User: Here is the target, a bacterial four helix bundle protein: MSDSLSGLHRHARDQWLRAAQSIPLNIAEGNGKRSLRDRARFLDIARGSALECSAIQDVLVATGGITSIRSEELKLPLVRVVAMLTRMAMKFGEVSEDGADYDI
And the starting nanobody: EVQLVESGGGLVQPGGSLRLSCAASGFSSDPYFMAWYRQAPGKGRELVAGIFFGVVTNYADSVKGRFTISRDNAKNTLYLQMNSLRPEDTAVYYCAALDLREVFDSPGPHWGQGTLVTVSS
Where do they meet?

Advisor: Mainly along the target's helices, where Trp16, Leu17, Leu74, Pro77 and Val81 offer a hydrophobic surface alongside Arg13, Arg70 and Arg80. All three of the binder's CDR loops take part. Numbering is sequential along each chain, not by an antibody scheme. The structures and outcomes are all computed predictions, untested by experiment.

User: Binder Asp30 in CDR1 hydrogen-bonds to target Gln21, and Thr57 in CDR2 grazes target Asp103. Any binding penalty from glutamate in place of Asp30 and isoleucine in place of Thr57?

Advisor: Yes, a large predicted penalty, so the starting design remains the baseline, our best so far. The mutant has no reliable pose, and neither edit can be blamed separately.

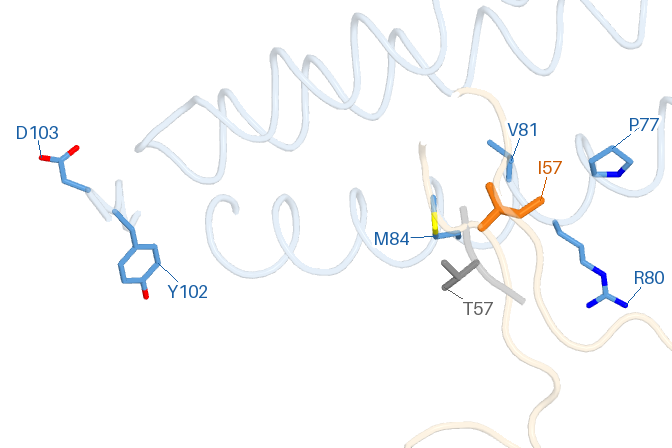
Isoleucine (orange) in place of Thr57 (gray), with target residues in blue, including Arg80, Met84 and Asp103. Throughout, dashed lines are the polar contacts of just the one model drawn; some don't hold up in repeat predictions, and the text doesn't count them.

User: Binder Tyr32 in CDR1 rests against target Trp16, Leu74 and Pro77 and hydrogen-bonds to the Leu74 backbone. Say what phenylalanine in its place does to the interaction.

Advisor: It loosens the predicted interaction greatly. The new contacts are uncertain, but only the hydroxyl is removed, which suggests its hydrogen bond matters in this baseline.

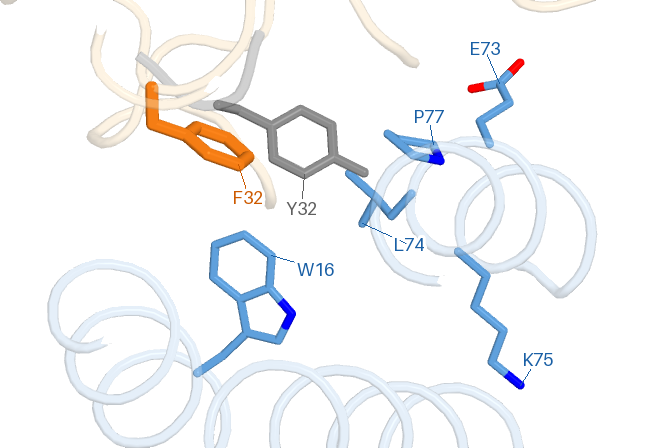
Phenylalanine in place of Tyr32, near target Trp16, Leu74 and Pro77.

User: In CDR3, Arg101 touches target Leu17, Ser106 makes a backbone hydrogen bond to target Arg70, and Phe104 occupies a pocket of target Arg13, Trp16, Leu60, Ile66 and Leu74. How does a mutant with glutamine in place of Arg101, tryptophan in place of Phe104 and threonine in place of Ser106 stack up against the baseline?

Advisor: Behind it on predicted binding. Tryptophan may crowd the pocket, though with three edits and no dependable structure that is a guess.

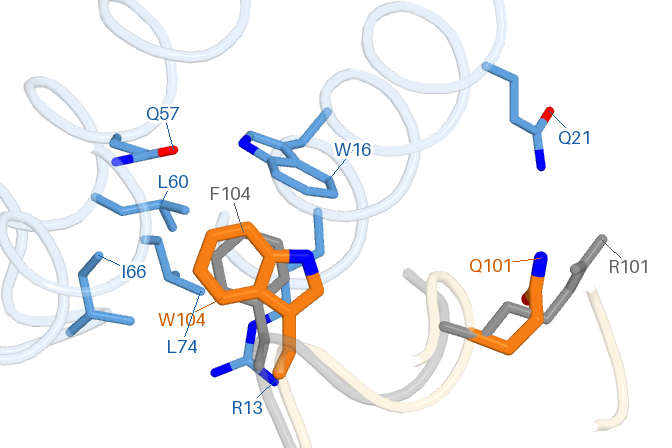
Tryptophan in place of Phe104 and glutamine in place of Arg101, with target Arg13, Trp16 and Gln21.

User: Binder Tyr59 in CDR2 brushes target Ile104, and Asp105 in CDR3 forms a salt bridge with target Arg13. Any penalty from arginine in place of Tyr59 and serine in place of Asp105, plus phenylalanine in place of Tyr32 again?

Advisor: Yes, a predicted penalty, though smaller than with the Tyr32 edit alone. Serine cannot keep the salt bridge, but there is no trustworthy pose to explain the milder loss.

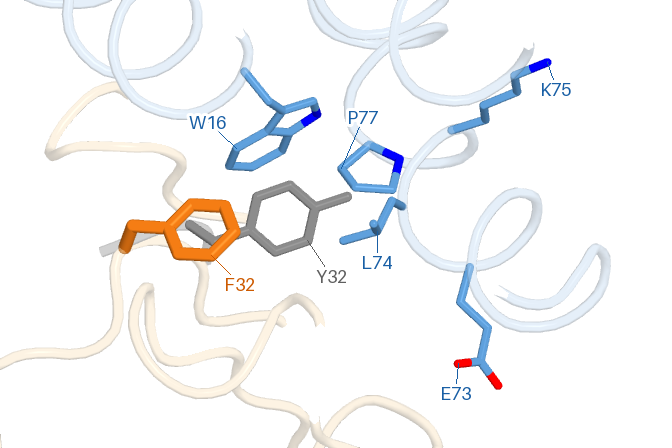
Phenylalanine in place of Tyr32, beside target Trp16, Glu73 and Leu74.

User: Binder Val56 in CDR2 lies against target Val81 and Met84. Say what leucine in its place does to the interaction.

Advisor: It tightens the modelled interaction, and this mutant becomes the baseline. Leucine keeps both contacts and also reaches target Ile27 and Leu85, so its extra length probably fills this hydrophobic patch better. Nearby contacts shift too, with binder Asn58 moving from target Arg80 to Met84.

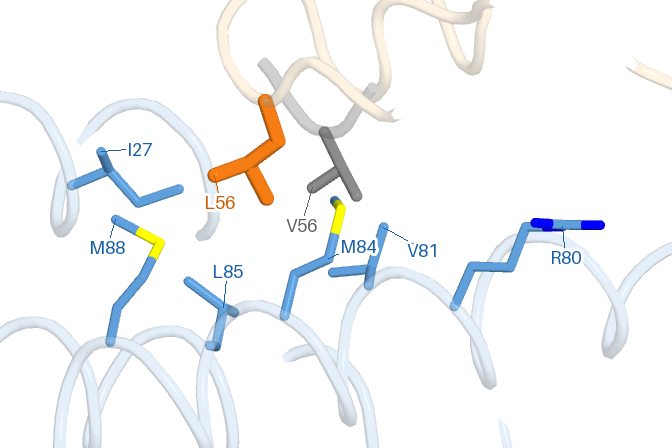
Leucine in place of Val56, among target Ile27, Val81, Met84 and Leu85.

User: Back to the pocket around binder Phe104. How does tryptophan there, on its own, compare with the baseline?

Advisor: It is predicted to fall behind. Tryptophan touches the same target residues, so the contacts don't explain the loss; the larger ring may fit less comfortably.

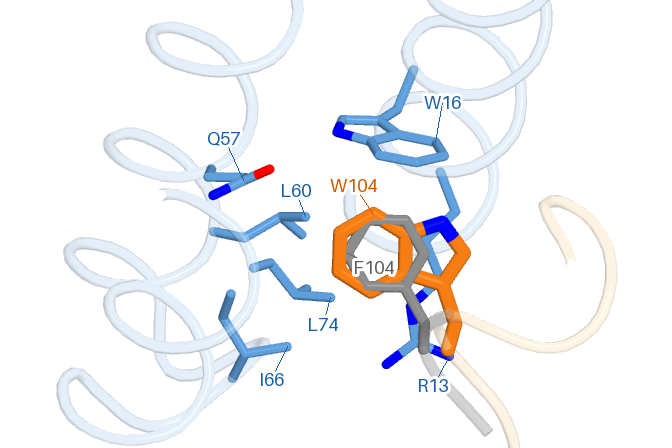
Tryptophan in place of Phe104, with target Arg13, Trp16, Leu60, Ile66 and Leu74.

User: Binder Val103 in CDR3 nestles against target Trp16 and Leu74, while its backbone hydrogen-bonds to target Arg70. Any penalty from aspartate in its place?

Advisor: Yes, a heavy computed penalty. No clear pose emerges, but burying a negative charge against those hydrophobic side chains would probably be costly.

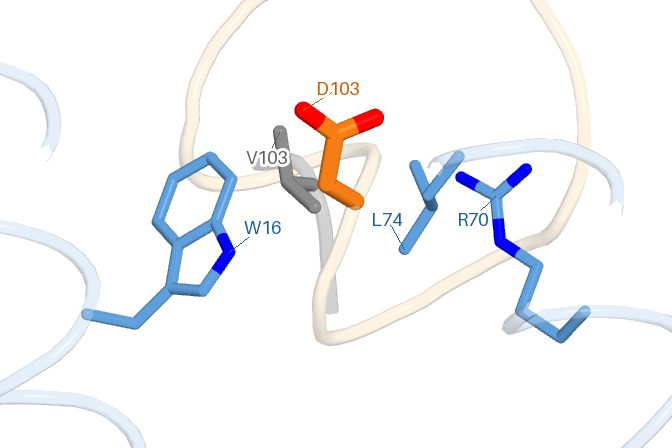
Aspartate in place of Val103, laid onto the baseline's pose beside target Trp16, Arg70 and Leu74.

User: Binder Asp30, Arg101 and Phe104 meet the target's Gln21, Leu17 and pocket, respectively. Say what asparagine in place of Asp30 and tyrosine in place of both the others do.

Advisor: They are expected to loosen the interaction sharply. A hydroxyl may suit the largely nonpolar pocket poorly, but the geometry is unresolved and any of the edits could be responsible.

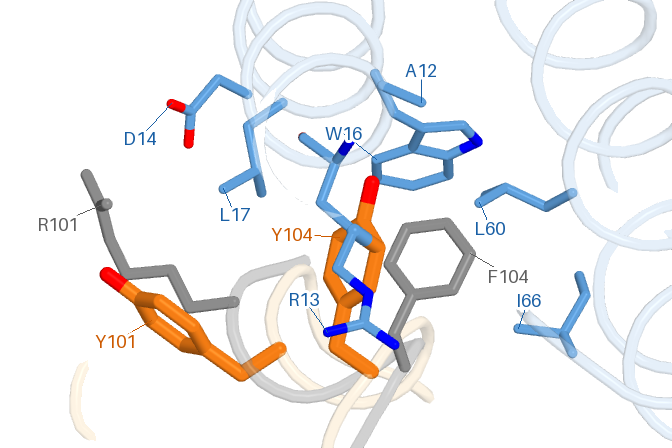
Tyrosines in place of Phe104 and Arg101, near target Arg13, Trp16 and Leu17.

User: Binder Phe33 in CDR1 contacts target Pro77, and Gly108 in CDR3 just reaches target Arg70. How does glutamate in place of each, with isoleucine in place of Phe104 in the pocket, stack up?

Advisor: Ahead in the predictions, so all three edits enter the baseline. Binder Ile104 keeps the pocket contacts, and neither glutamate touches the target steadily. Binder Leu56 gains target Pro77 and Arg80, while binder Asp30 loses its hydrogen bond. These shifts don't clearly explain the gain, and no single edit earns the credit.

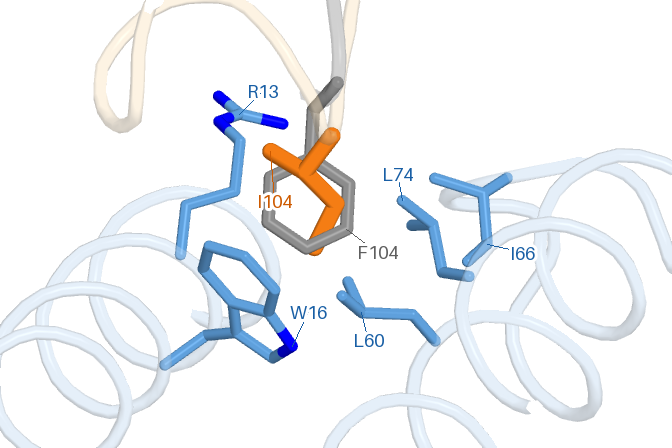
Isoleucine in place of Phe104, with target Arg13, Trp16, Leu60, Ile66 and Leu74.

User: Binder Phe53 in CDR2 sits against target Ile23, Leu78 and Val81, and Pro107 in CDR3 skims target Arg70. Any penalty from arginine in place of Phe53 and leucine in place of Pro107?

Advisor: Yes, a severe one is predicted, with no settled pose. Arginine would bring a charge into a hydrophobic cluster, a plausible cause, although losing proline could also reshape CDR3.

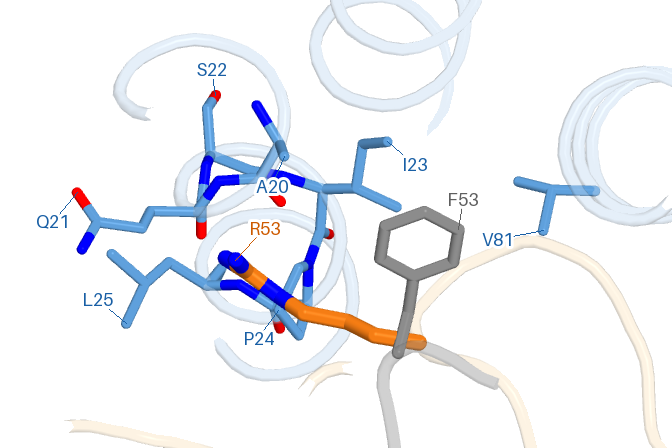
Arginine in place of Phe53, laid onto the baseline's pose near target Ala20, Ile23, Pro24 and Val81.

User: Binder Ser29 in CDR1 has no steady contact, Ile104 fills the pocket, and Asp105 pairs with target Arg13. Say what phenylalanine in place of both Ser29 and Ile104, with arginine in place of Asp105, does.

Advisor: The computed interaction becomes much looser, and the binder cannot be placed reliably. Repulsion between the new arginine and target Arg13 is a likely contributor, though that edit isn't isolated.

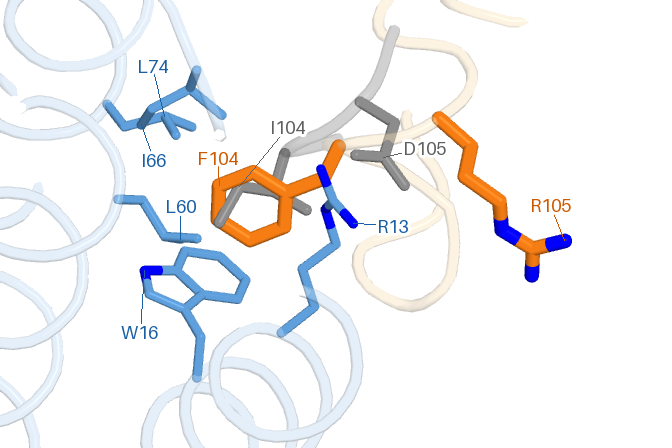
Phenylalanine in place of binder Ile104 and arginine in place of Asp105, with target Arg13, Trp16 and Leu60.

User: Binder Phe52 in CDR2 leans on target Pro77, and Leu100 in CDR3 on target Trp16 and Gln21. How does histidine in place of Phe52 with valine in place of Leu100 compare with the baseline?

Advisor: It trails on predicted binding. Histidine still meets target Pro77, but valine touches only target Leu17, and binder Ile104 loses target Leu74. Valine's shorter reach, histidine's greater polarity or both may weaken the packing.

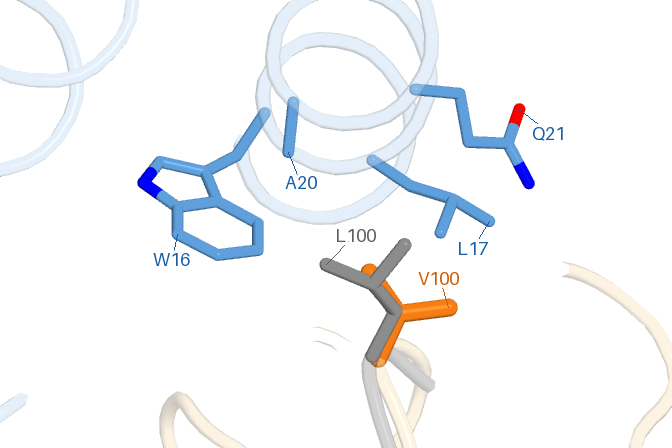
Valine in place of Leu100, near target Trp16, Leu17, Ala20 and Gln21.

User: Binder Asn58 in CDR2 hydrogen-bonds to target Arg80. Any penalty from glutamate in its place, with phenylalanine in place of binder Ile104 in the pocket?

Advisor: None; it's a predicted bonus, and both edits join the baseline. Glutamate lies along target Arg80 and forms a salt bridge with it, while phenylalanine keeps the same pocket partners. Binder Phe53 trades target Val81 for Trp16 and Pro77, and binder Tyr32 loses its hydrogen bond, so that bond seems dispensable here. The new charge pair is an appealing explanation, but the aromatic ring may contribute too.

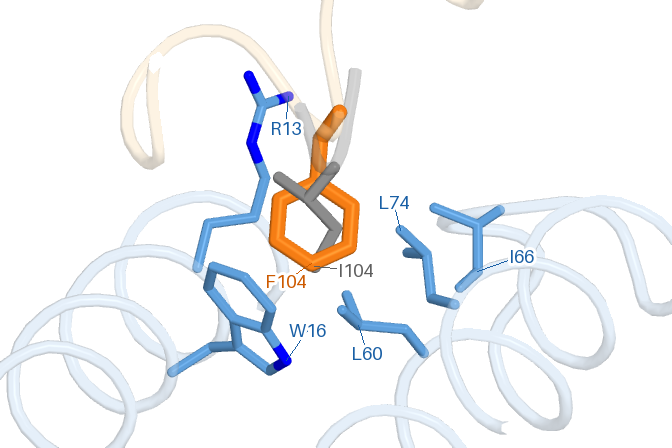
Phenylalanine in place of binder Ile104, among target Arg13, Trp16, Leu60, Ile66 and Leu74.

User: Binder Leu56 now touches target Pro77, Arg80 and Val81. Say what isoleucine in its place does to the interaction.

Advisor: It loosens the modelled interaction. Isoleucine exchanges target Pro77 for Met84, and binder Ser106 loses its backbone hydrogen bond to target Arg70. Like valine, isoleucine branches next to the backbone, a shape that seems to suit this spot less well.

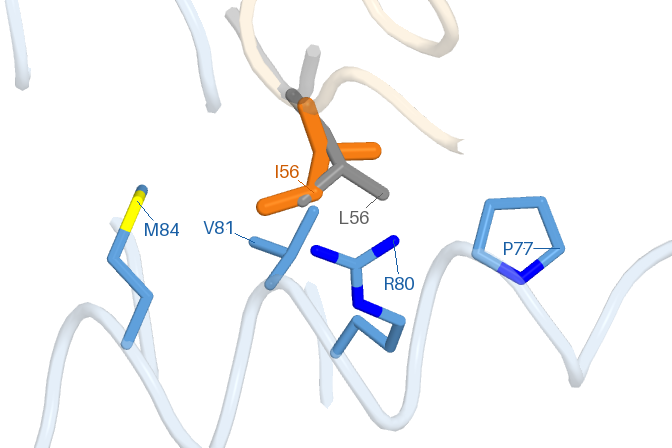
Isoleucine in place of Leu56, with target Pro77, Arg80, Val81 and Met84.

User: How does that same edit stack up when combined with aspartate in place of binder Glu58, the partner of target Arg80?

Advisor: Far behind the baseline, by prediction. Aspartate keeps the salt bridge but no longer lies along the arginine, and binder Leu100 loses target Leu17. The drop exceeds that of isoleucine alone, suggesting that the shorter acid adds a cost in this combination.

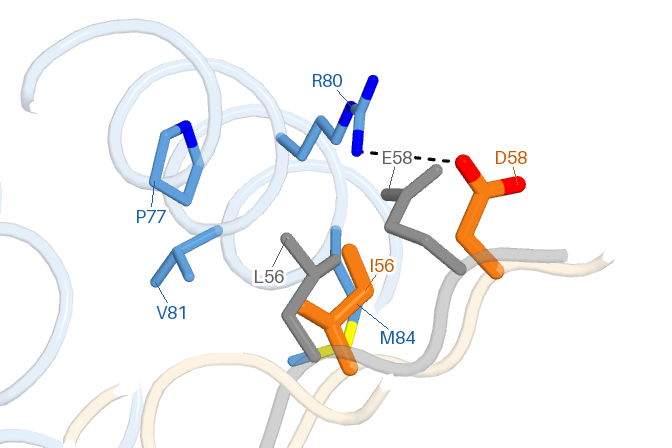
Isoleucine in place of Leu56 and aspartate in place of Glu58, near target Arg80, Val81 and Met84.

User: Binder Tyr32 now rests on target Leu74, and Leu56 still on target Pro77, Arg80 and Val81. Any penalty from leucine in place of Tyr32 and valine in place of Leu56?

Advisor: Yes, a large expected penalty. The new leucine meets target Trp16 instead of Leu74, and valine misses target Pro77. CDR3 also sheds contacts with target Leu17, Ala20 and Leu74, so the two smaller side chains may unsettle packing across the site.

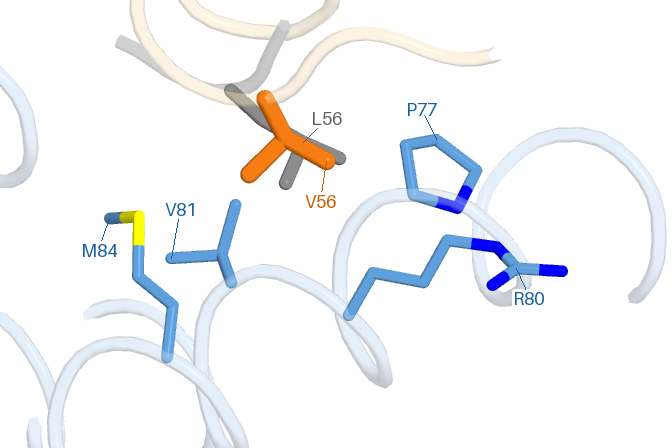
Valine in place of Leu56, beside target Pro77, Arg80 and Val81.

User: Binder Glu108 has no steady contact. How does glycine in its place compare with the baseline, alongside valine in place of Leu56 and aspartate in place of Glu58, both at target Arg80?

Advisor: Behind it on computed binding. Valine loses target Pro77 and Arg80 but gains Met84, glycine grazes target Arg70, and aspartate keeps both the packing and the salt bridge. Valine's shorter reach fits the earlier results, though the edits can't be separated.

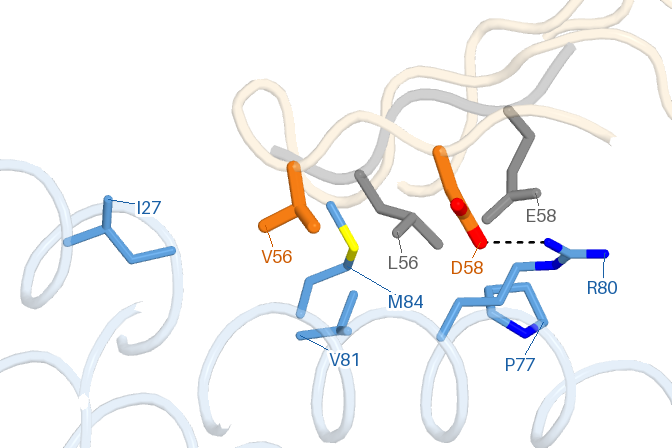
Valine in place of Leu56 and aspartate in place of Glu58, with target Pro77, Arg80, Val81 and Met84.

User: Which design ranks highest overall?

Advisor: The one with leucine in place of Val56 and glutamate in place of Phe33, Asn58 and Gly108, with position 104 back at phenylalanine. It is predicted to bind far better than the start, and its interface is modelled with confidence.
Its sequence: EVQLVESGGGLVQPGGSLRLSCAASGFSSDPYEMAWYRQAPGKGRELVAGIFFGVLTEYADSVKGRFTISRDNAKNTLYLQMNSLRPEDTAVYYCAALDLREVFDSPEPHWGQGTLVTVSS

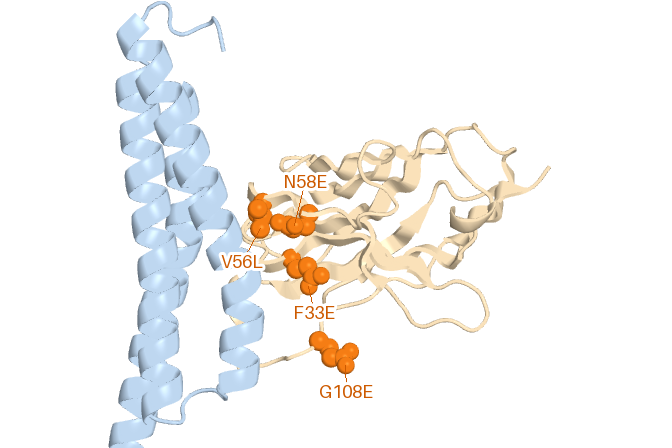
The whole final complex, with the target pale blue, the binder pale orange and side chains that differ from the start as orange spheres.

User: What does this target want from a binder?

Advisor: The predictions favor a closely fitted hydrophobic core, with acidic partners for the target's arginines. In CDR3, that means Leu100 and Val103 against target Trp16, phenylalanine or isoleucine at 104 in the pocket, and backbone hydrogen bonds to target Arg70. In CDR1, it means Tyr32 on target Leu74, and in CDR2, Phe52, Phe53 and Leu56 around target Pro77. Binder Glu58 and Asp105 pair with target Arg80 and Arg13, respectively.

Single edits argue against valine or isoleucine at binder position 56, phenylalanine at 32, aspartate at 103 and tryptophan at 104. Less certainly, since the edits come in groups, the predictions also disfavor positive charge at 53 or 105 and shorter side chains at 32, 58 or 100.